The target is an Lrp/AsnC family transcriptional regulator from Bacteroidales. The site spans the end of one helix, the loop that follows it and part of a second helix, and the binder is a nanobody.

Target sequence: MDKTDKIILNALQKDAKQNMKVLADELNLSKSPLYDRVKRLESDGYISHYAAIVNKDKIGKPLVVFCRLALLVHEHENYARFVNEIVQLEEVVECYSIGGEYELLIKIVLEDLDAYDKFRFEKLTRINGIAKINSSITIRELKNTTYIKL

Starting nanobody: QVQLVESGGGLVQAGGSLRLSCAASGRVFEIAAIGWFRQAPGKEREIVGAINFNRPQIYYADSVRGRVTISRDYAQNTVYLQMNSLKPEDTAVYYCAARTVPGVLSRYEAEKADYWGQGTQVTVSS

In silico complex, binder last:
Amino acid sequence: MDKTDKIILNALQKDAKQNMKVLADELNLSKSPLYDRVKRLESDGYISHYAAIVNKDKIGKPLVVFCRLALLVHEHENYARFVNEIVQLEEVVECYSIGGEYELLIKIVLEDLDAYDKFRFEKLTRINGIAKINSSITIRELKNTTYIKL
Amino acid sequence: QVQLVESGGGLVQAGGSLRLSCAASGRVFEIAAIGWFRQAPGKEREIVGAINFNRPQIYYADSVRGRVTISRDYAQNTVYLQMNSLKPEDTAVYYCAARTVPGVLSRYEAEKADYWGQGTQVTVSS
Repeated sequence: MDKTDKIILNALQKDAKQNMKVLADELNLSKSPLYDRVKRLESDGYISHYAAIVNKDKIGKPLVVFCRLALLVHEHENYARFVNEIVQLEEVVECYSIGGEYELLIKIVLEDLDAYDKFRFEKLTRINGIAKINSSITIRELKNTTYIKL
Repeated sequence: QVQLVESGGGLVQAGGSLRLSCAASGRVFEIAAIGWFRQAPGKEREIVGAINFNRPQIYYADSVRGRVTISRDYAQNTVYLQMNSLKPEDTAVYYCAARTVPGVLSRYEAEKADYWGQGTQVTVSS
């Protein structure tokens, strides 16, 4: 990946729907070489996917909760099942394997605290093998970006 | 260290349906996407569709859009290709292929696949 590719990736991370003719002119490229580079970045996986980012407040799901989940000692052989059940929950938008006393860190997006209480009771506690749930309820989103400067 | 096995092919009448299965084993957690490809006699291999593993995106090629559905069974580590309204031109060997590096699904080329299944024959009679 060369310097031009890095500039393209930085630009696309900020706005993937920008005017590509303008970007090409800024790079001293015609449109065809720019599109060829973008297609390669997409194909080679430097760009993993495209998606719209929703405004959580406007869609009525402003609450973000981070949970650490520990698995019961005798249930560690069922780790794959445990992960599969967690990742299928639509409220769970991120799930990470972590080290230490917890096995998973998950990010949950919900309507409000009543929805979180219902989610814990009706979905999380029904997953066999959870030993501990440690929740951090966010108060304010101070920074949330997908941008990684190259 | 990922192994893929296709099944579910066979002979079917035009207008019929088939469901193909792609069973994954080994280091399944390394899979970023699975694509379905097909190769008719004397033709180049072409993508039918693809599914991301860690994102909700699914891609269908224009030639099959509206007639196929890709789904996944997490417990069985299996990806399905449901094909409906089959036509004689759908006759081909169907392959599933796994890619470990994520990428835009509509740009999933056969050359980007890290693992291939052996293929399953689909024959659609008139």

Nothing here is measured: the structures are computed, and each effect on binding reflects how a prediction model judges the interface. Residues are numbered sequentially along each chain, without an antibody scheme.

At the start, CDR3 makes most of the contacts. Its V104 rests against target E42, I47 and Y50, its R107 and K112 form salt bridges with target E42 and D44 respectively, and its R99 hydrogen bonds to the target backbone. R55 and Q57 in CDR2 meet target H49, while framework Y74 lies against target N84, V87 and Q88. Each mutant is made from, and compared with, the best design so far, which I call the baseline.

R55->S + G103->E is predicted to weaken binding sharply. Binder R55 hydrogen bonds to target H49, and G103 in CDR3 grazes target E42, G45, I47 and S48. The mutant has no reliable pose to inspect. A glutamate near target E42 could be repelled, but the loss of the arginine may also matter.

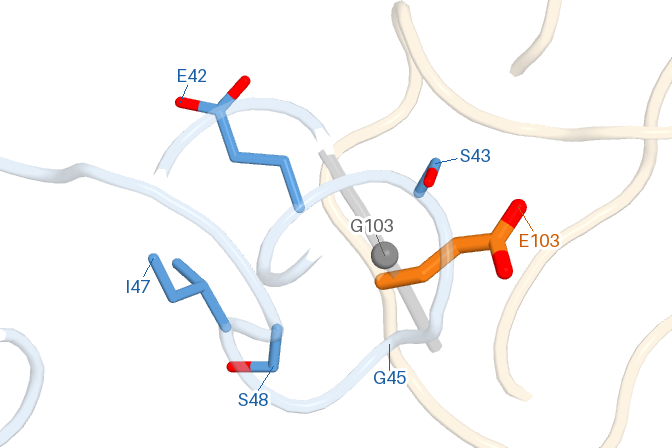
Binder G103->E, with the old residue in gray, the new one in orange and target E42, S43, G45, I47 and S48 in blue. In every panel, a dashed line is a polar contact in that particular model; the description keeps to bonds found in a majority of the models.

With Q57->S + Y108->F, predicted binding weakens. Binder Q57 leans on target H49, and the shorter serine loses that contact. Position 108 in CDR3 has no lasting contact as either residue, and binder E109 gains a hydrogen bond to target S43. Lost reach at 57 is a plausible cause, though it is not isolated.

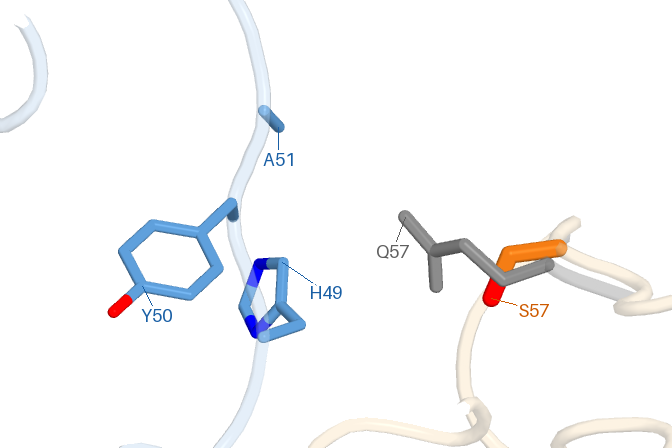
Binder Q57->S beside target H49, Y50 and A51.

R55->Q is predicted to strengthen binding and becomes the baseline. Glutamine keeps both the hydrogen bond and the packing with target H49, so neither needs a positive charge. Elsewhere, binder K112 stops packing against target D44. These contacts do not explain the gain.

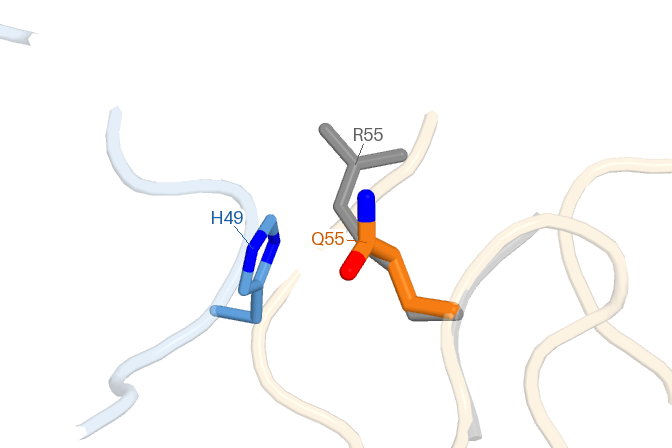
Binder R55->Q next to target H49.

R107->L weakens predicted binding by a large margin. Leucine still touches target K39, E42 and S43, but the salt bridge to E42 and a backbone hydrogen bond with S43 disappear. In CDR2, Q55 loses its hydrogen bond to target H49 while Q57 gains one to the backbone of target Y50. Arginine's pairing with target E42 seems to outweigh its closeness to the positive K39.

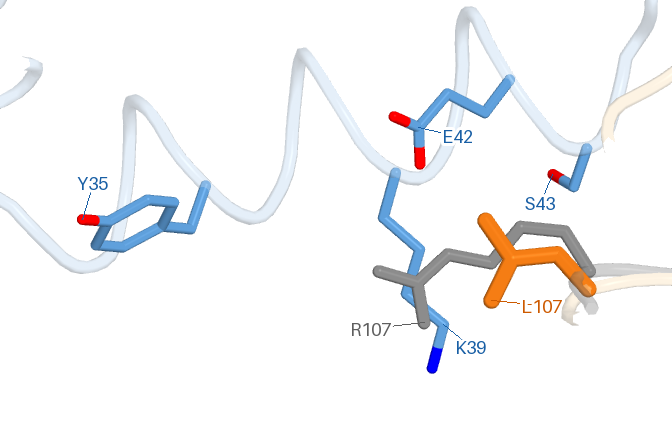
Binder R107->L with target Y35, K39, E42 and S43.

For E30->D + G103->P, the prediction is stronger binding, and both changes carry forward. Position 30 in CDR1 has no stable contact before or after, whereas proline settles against target S43. Binder F29 gains packing with target A80 and V83, and Q57 bonds to the backbone of target Y50. In exchange, binder Q55 loses its hydrogen bond, and P102 and K112 lose some packing. Proline restricts the backbone and may hold CDR3 in a useful shape, but the credit belongs to the pair.

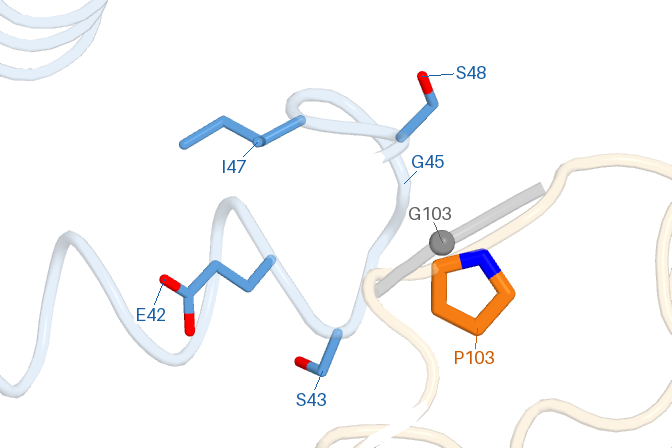
Binder G103->P among target E42, S43, G45, I47 and S48.

F29->W + P103->N is predicted to weaken binding. Binder F29 lies against target Y79, A80 and V83, and tryptophan, despite its size, keeps only A80 and V83. Asparagine merely skims the target where proline rested on S43. CDR3 gains contacts with target S48, but binder Q57 loses its bond to target Y50 and binder V101 leaves target G45. Either change could be responsible.

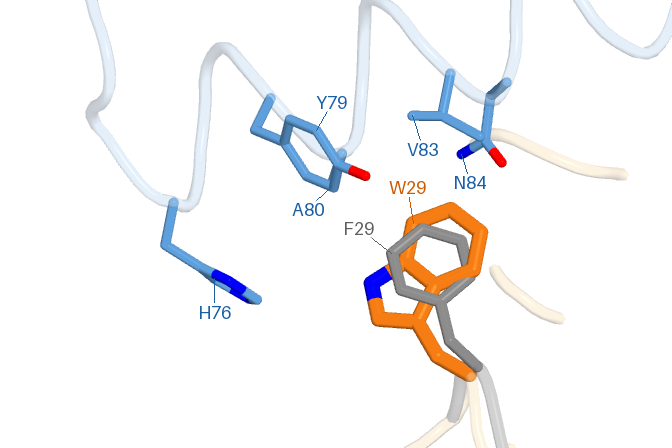
Binder F29->W facing target H76, Y79, A80, V83 and N84.

V104->W brings a large drop in predicted binding. Tryptophan keeps valine's contacts and adds target S48 and H49. However, binder Q57 and R99 lose hydrogen bonds to the backbone of target Y50 and S43 respectively, and binder V101 comes off target G45. The bulky ring probably pushes its neighbors out of place, so more contact at one position can cost the interface as a whole.

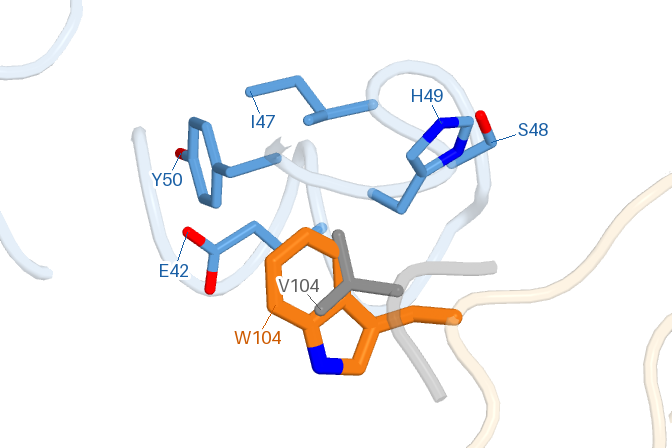
Binder V104->W against target E42, I47, S48, H49 and Y50.

P103->D + V104->N is expected to weaken binding greatly. The model cannot place this mutant with confidence, so its contacts are unknown. Aspartate would replace the proline on target S43 with a negative charge near target E42, and asparagine would put a polar amide where valine meets the hydrophobic target I47 and Y50. Both are plausible liabilities.

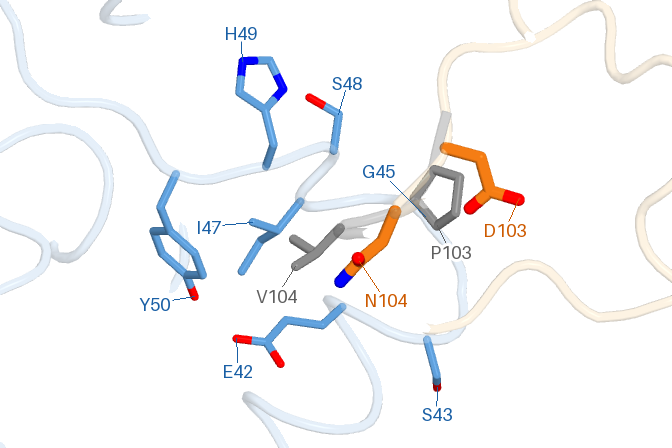
Binder P103->D + V104->N near target E42, S43, G45 and I47 through Y50.

Predicted binding is much weaker with F29->T + Q57->Y, and no dependable pose emerges. Threonine is probably too small to cover target Y79, A80 and V83 as phenylalanine does. Tyrosine, meanwhile, may not reproduce glutamine's fit against target H49 or its bond to the Y50 backbone. The two effects cannot be separated.

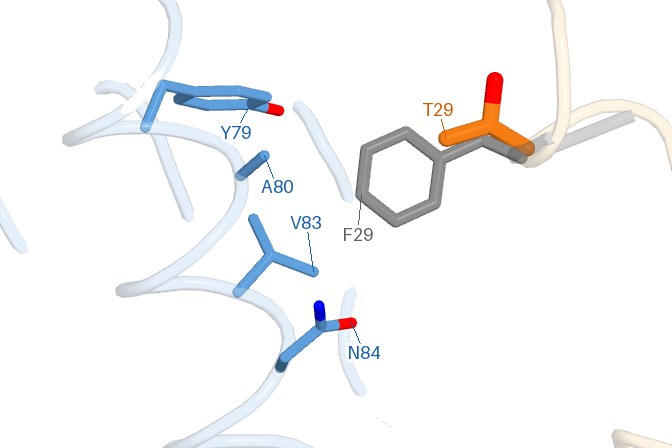
Binder F29->T, laid onto the baseline's pose, with target Y79, A80, V83 and N84.

N54->R + P102->S is predicted to strengthen binding, so both join the baseline. Position 54 in CDR2 makes no persistent contact either way, and serine, like proline, only brushes target G45, I47 and S48. The difference appears at binder V104, whose backbone gains hydrogen bonds to the backbone of target I47 and S48. Removing proline may let CDR3 align better with the target loop, although a contribution from binder R54 cannot be excluded.

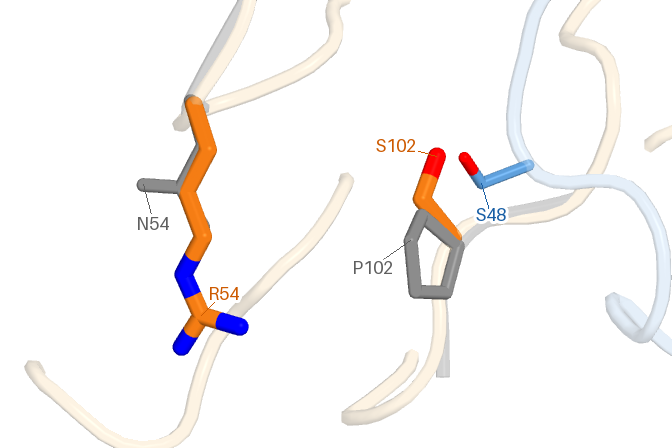
Binder N54->R + P102->S, shown with target S48.

R99->Q + R107->H weakens modelled binding severely. Binder R99 hydrogen bonds to the backbone of target S43 and D44, at a helix end where exposed carbonyls suit arginine, and glutamine loses that hold. Histidine at 107 trades the salt bridge with target E42 for a hydrogen bond and no longer touches target K39. Both changes give up length and charge, which likely accounts for the drop.

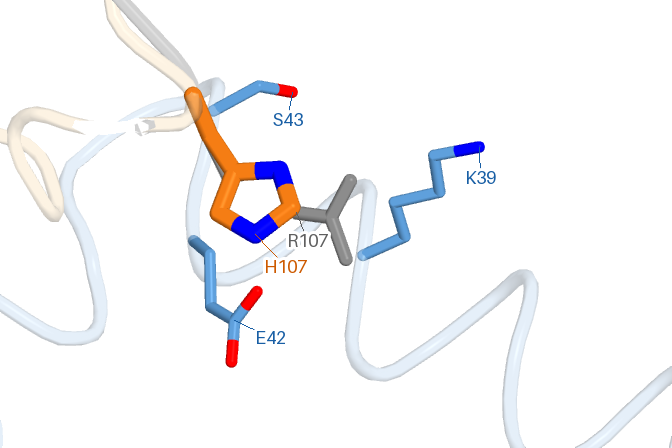
Binder R107->H alongside target K39, E42 and S43.

With S102->M + K112->N, binding is predicted to weaken substantially. Methionine gains packing against target S48. Lysine's packing and salt bridge with target D44 vanish, leaving asparagine with a hydrogen bond to the backbone of target S43. Binder Q57 and P103 also lose packing, and V104 loses its backbone bond to target I47. The missing charge, a displaced loop or both could be at work.

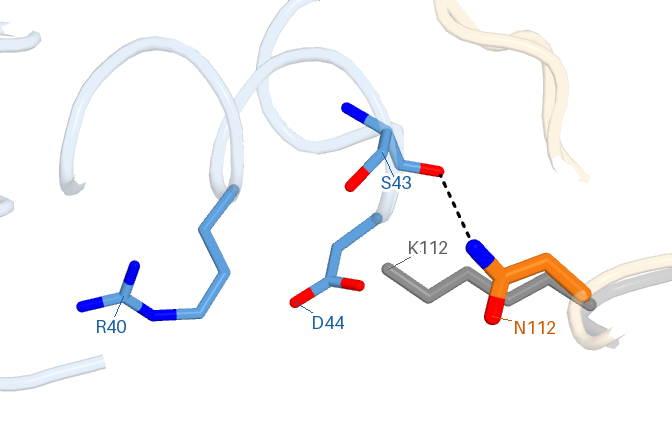
Binder K112->N near target R40, S43 and D44.

V104->A + R107->Y gives far weaker predicted binding. Alanine touches only target E42, losing valine's packing with target I47 and Y50 and all its backbone bonds. Tyrosine keeps only target S43 and has no salt bridge. Binder Q57 also loses its bond to target Y50, and K112 its packing with target D44. Hydrophobic and charged contacts fail together, so neither change can take the blame alone.

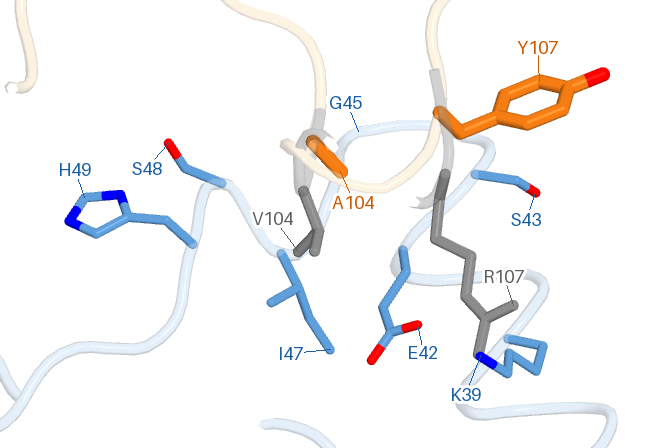
Binder V104->A + R107->Y with target K39, E42, S43, G45, I47, S48 and H49.

R99->F is predicted to weaken binding drastically, leaving no trustworthy pose. A phenyl ring cannot donate the hydrogen bonds that arginine makes to the backbone of target S43 and D44. Since this change stands alone, it is good evidence that the modelled interface depends on R99, probably through those bonds.

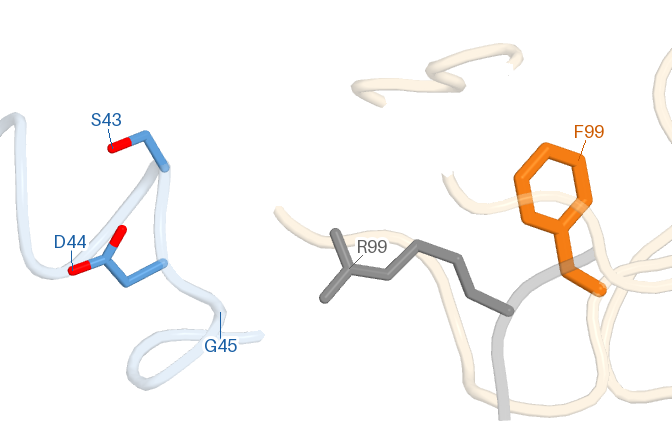
Binder R99->F beside target S43, D44 and G45.

S102->R + V104->A causes a steep fall in predicted binding. Arginine makes only glancing contact with target G45 and S48. Alanine keeps its packing and backbone bond with target E42 but loses target I47, S48 and Y50. Binder R99 also loses its bond to target D44, and P103 leaves target S43. Both alanine mutants shed the same hydrophobic contacts, suggesting that a methyl group is too small here, though each carries a second change.

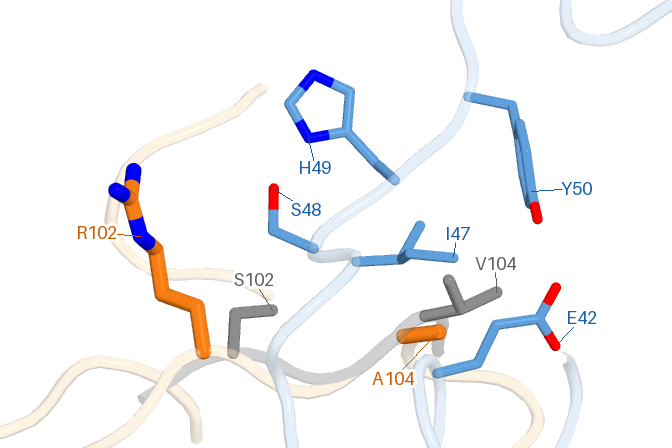
Binder S102->R + V104->A with target E42, I47, S48, H49 and Y50.

The best design combines E30->D + N54->R + R55->Q + P102->S + G103->P. It is predicted to bind far more strongly than the starting nanobody, and its interface is modelled with confidence.

Final nanobody: QVQLVESGGGLVQAGGSLRLSCAASGRVFDIAAIGWFRQAPGKEREIVGAINFRQPQIYYADSVRGRVTISRDYAQNTVYLQMNSLKPEDTAVYYCAARTVSPVLSRYEAEKADYWGQGTQVTVSS

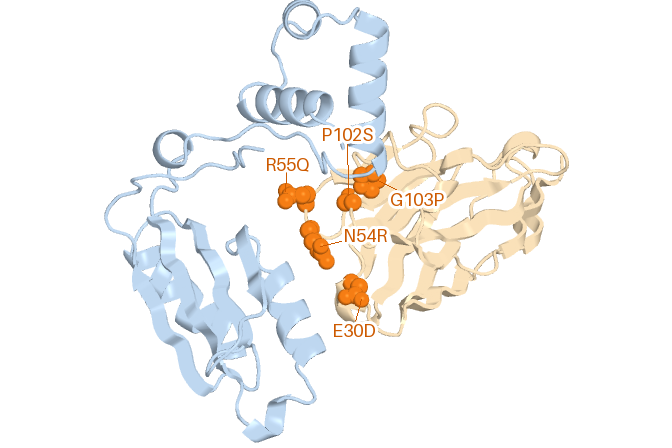
The final complex, with the target in pale blue, the binder in pale orange and side chains that differ from the start as orange spheres.

For this target, the predictions favor a CDR3 with long, positive side chains around the acidic helix end: R99 for the backbone of target S43 and D44, R107 for target E42 and, on less direct evidence, K112 for target D44. At binder 104 they favor a medium-sized hydrophobic residue such as valine, which reaches target I47 and Y50 while its backbone pairs with the target loop. Serine at 102 and proline at 103 suit that arrangement, although each arrives with a partner change.

Around this core, the favored binder has glutamines at 55 and 57 against target H49 and phenylalanine at 29 on target Y79, A80 and V83. Framework Y74 meets the same helix but is never varied. The predictions argue against replacing the arginine at 99 or 107 with a neutral residue, and against extra bulk at 104. More tentatively, they disfavor a tiny or polar residue at 104 and an acidic one at 103.